Tuning a minibinder against a Chloroflexota nucleotidyltransferase

A leucine on one of the target's strands, met by two phenylalanines and a valine of the starting binder, is the landmark of this site. The target is a nucleotidyltransferase domain-containing protein from Chloroflexota, and the binder is a helical protein of 74 residues. All structures and outcomes here are computed, so real binding may differ.

Target sequence: MSKATTAALQEVKQALIDLYGVRFNQLVLYGSYARGAATAASDVDLMVVLNDDVNPATEIERLNSTVSDICLRHDLLISTFPVSLVWFEQQRSPLFLNIRREGVPL

Starting binder: SDALEIKSFVYQVKKILDKFSPERLKGALKRIESYIEILKEELEEYKDDPEIYSIIEDLLKEVEELREEVKKQL

Computed backbone of the complex, before any changes:
């Protein structure tokens, strides 16, 4: 993963810590970047784990507003997926199994 | 779960669609086509569950509309 991409992800993490405060649990990289299979056209896939209950519609809107400026400044498409810690620990769908196998905490 | 991940992607692309470079729009289009394929497979999987089928069908329509918007920018 390039230095430019690493810097963008550090900026995202800090922005989310600032946005969520004590609600913020962790940021997890998954998908092609986590597997080392990313190309120049690949999206950066991030899971945002929050300590409390998550209303998906509300959190998606807040996340997209926060991250879009970073995407444009770094010329990256960064996709975020908000989940509660309980959901993150307990879900057994293929997505969550892949994250447990391949996910990279940031 | 998967629907929320796709929905978040759709929101993000719509928010910055008119400001992306052609290279990024082509990358987004590849992801859009991948989601369309996944959603079509899920429609077949959930044929016998009308509630879930309807949710997938609505999301597929939304992603297909986004595809056309992205193509217009290219």

That leucine is the target's L77. The binder's first helix lies across the strand and the neighboring helix, while its second helix reaches the target's aspartates D43, D45 and D75. Every mutation is in the binder, and each variant is built on, and compared with, the best design so far.

1. K19R alters a loop residue resting on target L72, and E23I a second-helix residue that grazes target A40. The pair is predicted to be neutral and is not kept. R19 still rests on L72, probably because arginine and lysine have similar aliphatic stems, and I23 only brushes target A40 and A41.

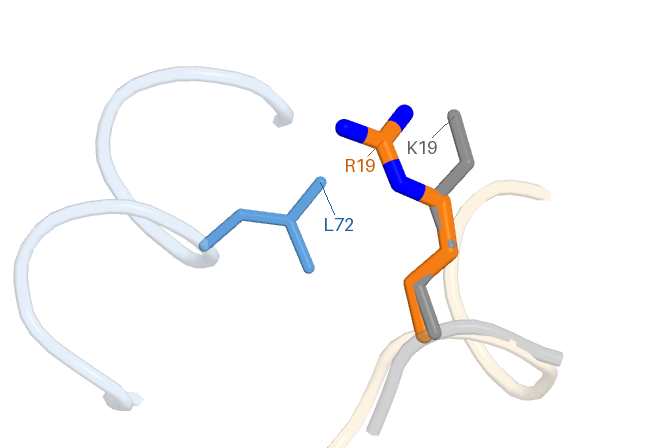
K19R beside target L72, with the old side chain in gray, the new one in orange and target residues in blue. Each close-up shows one of several predicted models, with close polar atoms joined by dashes; some don't hold up in repeat predictions, and the text doesn't count them.

2. L4E and S8N change the first helix, where L4 lies against target P56 and F81, and S8 touches target I60 and hydrogen-bonds to the backbone of T80. The variant is inferior by the score and cannot be placed reliably on the target. A charge beside nonpolar rings or crowding at position 8 could be responsible.

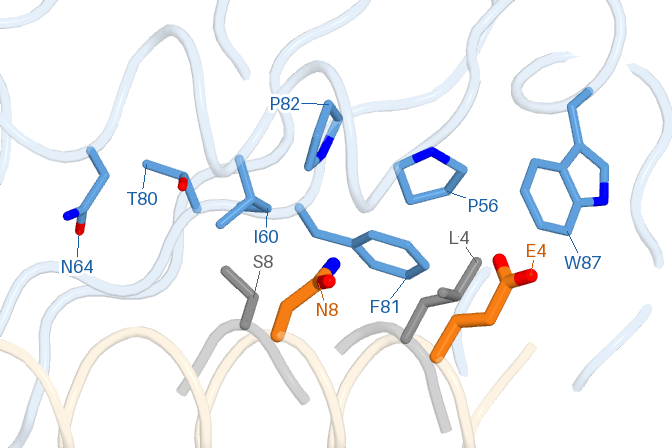
L4E and S8N near target P56, I60, T80 and F81.

3. Q12F replaces a first-helix glutamine that touches target N64 and hydrogen-bonds to the backbone of I78. R24H replaces a second-helix arginine bonded to the backbones of target A40 and D75. Together they are predicted to be strongly deleterious, and the binding mode becomes uncertain. Phenylalanine's ring cannot make the glutamine's bond and histidine lacks arginine's reach, so either may contribute.

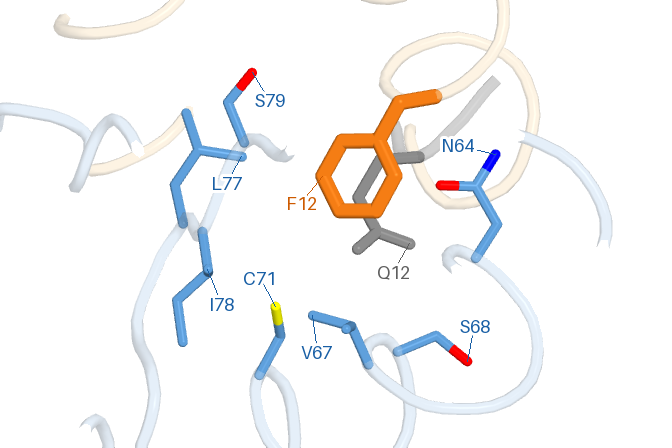
Q12F near target N64, L77, I78 and S79.

4. S54G removes a third-helix side chain with no lasting target contact. The result is computed to be neutral, and the mutation is left behind. Glycine makes no contact either, and binder Q12 losing touch with target N64 appears to matter little.

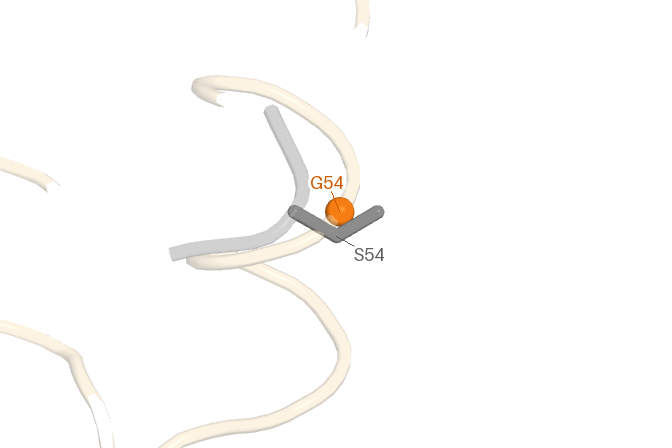
S54G, with no target residue close enough to draw.

5. R24T shortens the arginine that reaches target A40, D75 and L76, and R31K changes a second-helix residue salt-bridged to target D43 and D45. This variant is far superior by the score and becomes the best design so far. T24 hydrogen-bonds to both the backbone and side chain of D75, and K31 retains the salt bridges. Binder Q12 now bonds to the backbone of target T80 in place of binder S8, and binder L4 moves from target P56 to W87. The shorter side chains may let the binder settle differently, though neither can be credited alone.

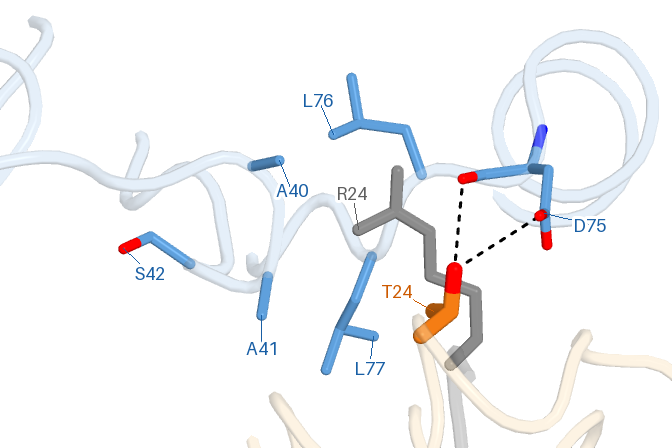
R24T near target A40, D75, L76 and L77.

6. K31E reverses the charge of the lysine paired with target D43 and D45. It is computed to be highly unfavorable, leaving no trustworthy model of the complex. Glutamate most likely replaces attraction to these aspartates with repulsion.

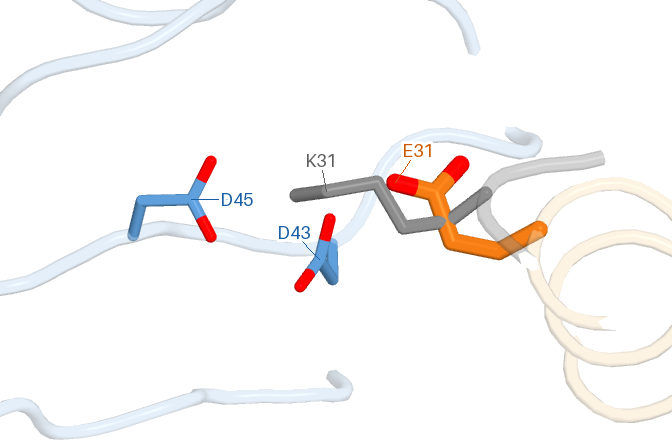
K31E facing target D43 and D45.

7. Q12T shortens the glutamine now hydrogen-bonded to target T80, and A28F enlarges a second-helix alanine that just reaches target L77. The combination is predicted to be very deleterious, with no dependable placement. Threonine may fall short of the strand, or phenylalanine may not fit.

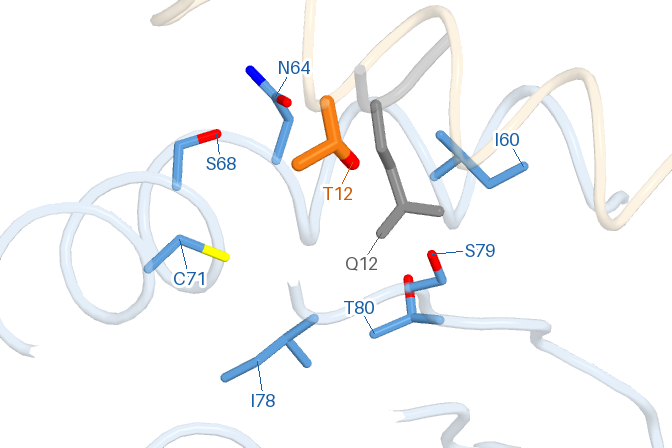
Q12T near target I60, I78, S79 and T80.

8. I55K puts a charge on the third helix, where the isoleucine has no steady contact with the target. The mutation is predicted to be beneficial and is carried forward. K55 also stays clear of the target, so contacts do not explain the gain. An effect on the binder's own fold or net charge is possible.

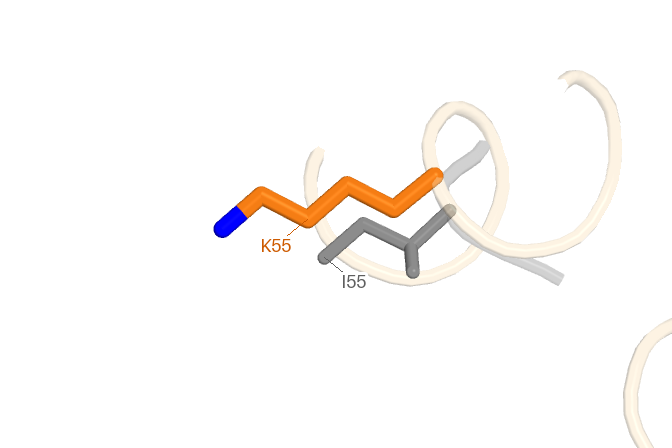
I55K, with no target residue within drawing range.

9. K15Q changes a first-helix lysine that, in this design, only skims target N64. It is computed to be favorable and joins the best design so far. Q15 sits more fully against N64, suggesting that a shorter, neutral side chain suits this spot.

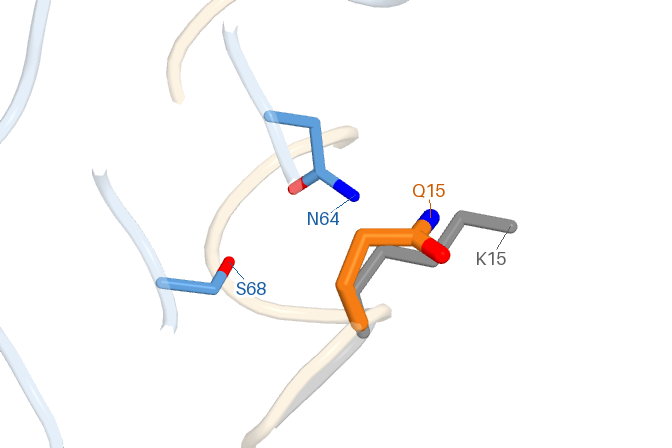
K15Q beside target N64 and S68.

10. E23I returns on its own, replacing a glutamate in slight contact with target A41. The variant is inferior by the score. I23 merely brushes target A40 and A41, so it probably buries little of its nonpolar surface. It brought no gain in variant 1 either, but the contacts leave unclear why it costs something here.

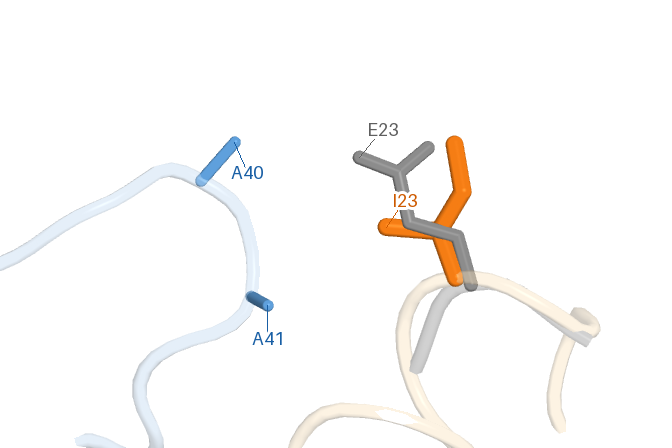
E23I beside target A40 and A41.

11. L4Q makes polar the leucine lying against target F81 and W87. The change is predicted to be neutral and is not adopted. Q4 keeps F81 but loses W87, and binder I16 leaves target C71. Glutamine's uncharged stem seems an adequate stand-in for leucine.

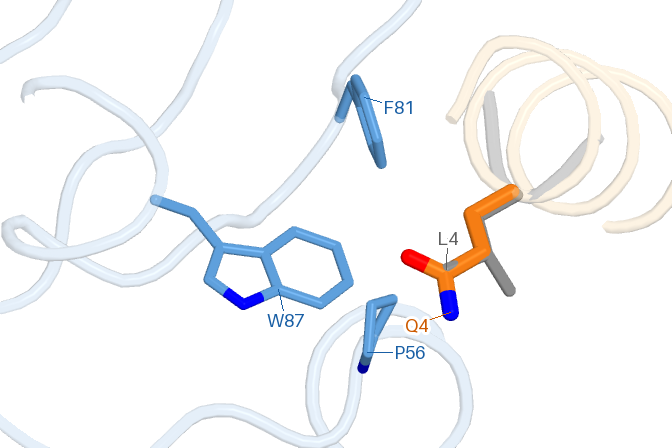
L4Q near target P56, F81 and W87.

12. S21L replaces a loop serine that hydrogen-bonds to target D75 through its backbone and side chain, and K31R changes the lysine paired with target D43 and D45. The variant is much inferior by the score, and its position on the target is unresolved. Losing the serine hydroxyl is a plausible cause, but the bulkier arginine may share the blame.

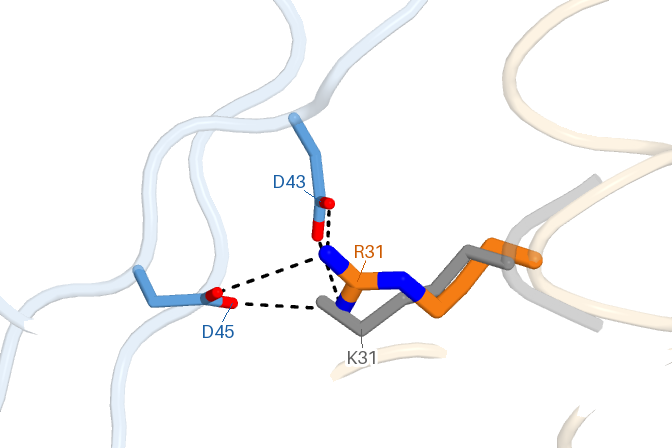
K31R facing target D43 and D45.

13. F9Y adds a hydroxyl to a first-helix ring resting on target L77, while K31E again changes the partner of target D43 and D45. This pairing is computed to be strongly unfavorable and yields no reliable complex. K31E alone does the same in variant 6, so little can be learned about tyrosine.

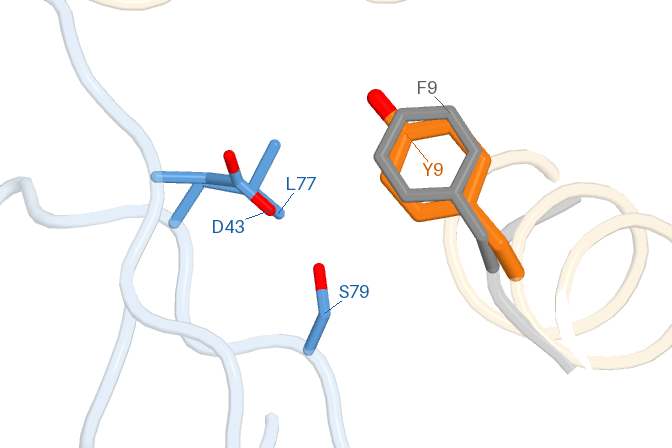
F9Y near target D43, L77 and S79, with the variant laid onto the earlier design's pose.

14. Q15M changes the residue against target N64, and I16V trims its neighbor, which touches target S68, C71 and L72. The two are predicted to be severely deleterious. M15 still meets N64, but V16 no longer reaches C71, and binder Q12 loses target I60, S79 and its bond to the I78 backbone. The first helix may be less well seated, through either mutation.

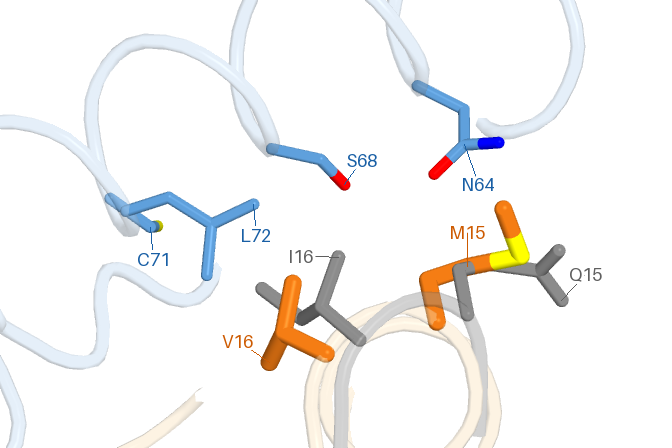
Q15M and I16V near target N64, S68, C71 and L72.

15. F20L shrinks a loop residue nestled against target C71, L72 and L77, and T24R restores arginine where threonine bonds to target D75. The variant is superior by the score, and both mutations are kept. L20 has only a glancing contact with L72. R24 forms a salt bridge with D75, bonds to the backbones of target A40 and D75, and lies along L76 and L77. Elsewhere, binder F9 leaves L77 and binder I16 leaves C71. Leucine may make room for arginine, which would reconcile this result with variant 5.

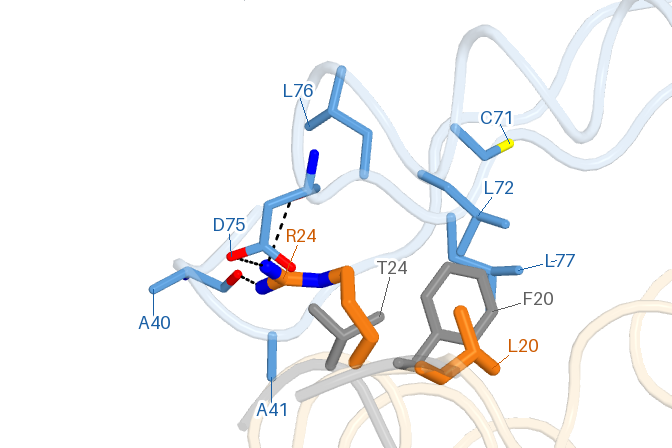
F20L and T24R near target A40, L72, D75, L76 and L77.

16. Q12F and R24Y put rings in place of the glutamine bonded to target T80 and the arginine bonded to target A40 and D75. The outcome is computed to be very unfavorable, and the binder finds no well-defined position. As in variant 3, rigid rings probably cannot reproduce these polar contacts, though the two effects remain entangled.

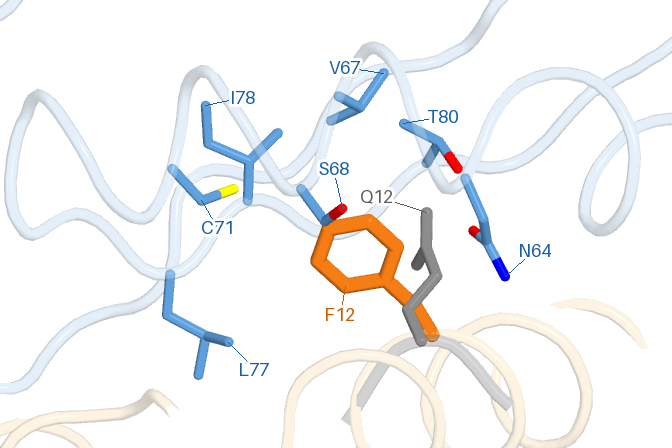
Q12F near target N64, L77, I78 and T80.

17. L4I swaps the leucine against target F81 and W87 for its isomer. It is predicted to be deleterious. I4 keeps F81 and trades W87 for P56, while binder D2 and E5 lose target L95. Since glutamine gives up W87 without penalty, a likelier cause is that isoleucine's branch near the backbone shifts the start of the helix.

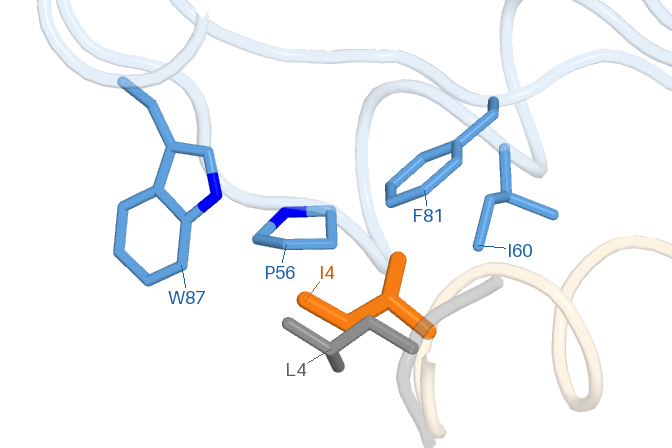
L4I near target P56, F81 and W87.

18. L43A trims a leucine on the binder's second helix that has no persistent target contact. The variant is level by the score and is not retained. Alanine makes no contact either, consistent with a position outside the interface.

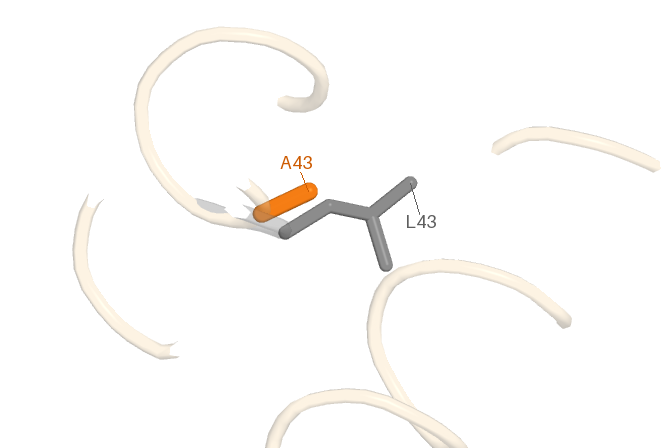
Binder mutation L43A, with no target residue near enough to show.

19. A28I enlarges the alanine that grazes target L77, and K31R changes the lysine bridging target D43 and D45. Jointly they are predicted to be highly deleterious. I28 presses against L77 and R31 keeps the salt bridges, but binder R24 loses its salt bridge to target D75 and binder E23 leaves target A40. Added bulk at either position may displace the second helix.

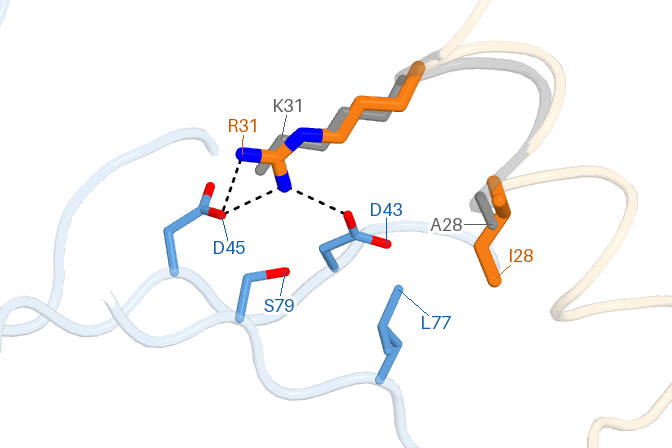
A28I and K31R near target D43, D45 and L77.

The best design overall is variant 15, which differs from the start by K15Q, F20L, R31K and I55K, with position 24 back at arginine. It is far superior to the starting design by the score, and its interface is predicted with confidence.

Final binder: SDALEIKSFVYQVKQILDKLSPERLKGALKKIESYIEILKEELEEYKDDPEIYSKIEDLLKEVEELREEVKKQL

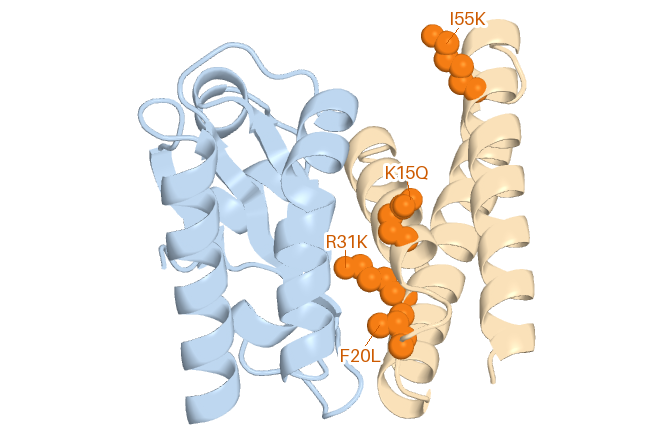
The final complex, with the target in pale blue, the binder in pale orange and side chains that differ from the start as orange spheres.

The predictions favor a binder that answers this target's aspartates. Binder position 31 needs a positive charge facing target D43 and D45, and lysine appears preferable, although it is never compared with arginine in isolation. Target D75 is served by binder S21 and a hydrogen-bonding residue at 24, either threonine alongside F20 or, better, arginine alongside L20.

On the binder's first helix, the predictions favor Q12 bonding to target T80, Q15 against target N64, and leucine or glutamine at 4 against target F81. Binder V13 and I16 supply nonpolar contact with target L77 and L72, respectively. Away from the interface, lysine is preferred to isoleucine at 55.

The clearest things to avoid in the binder are a negative charge at 31 and, less severely, isoleucine at 4 or 23. Replacing Q12 or S21, putting rings at 24, enlarging A28 and trimming I16 also look risky, but each is seen only in combination with another mutation.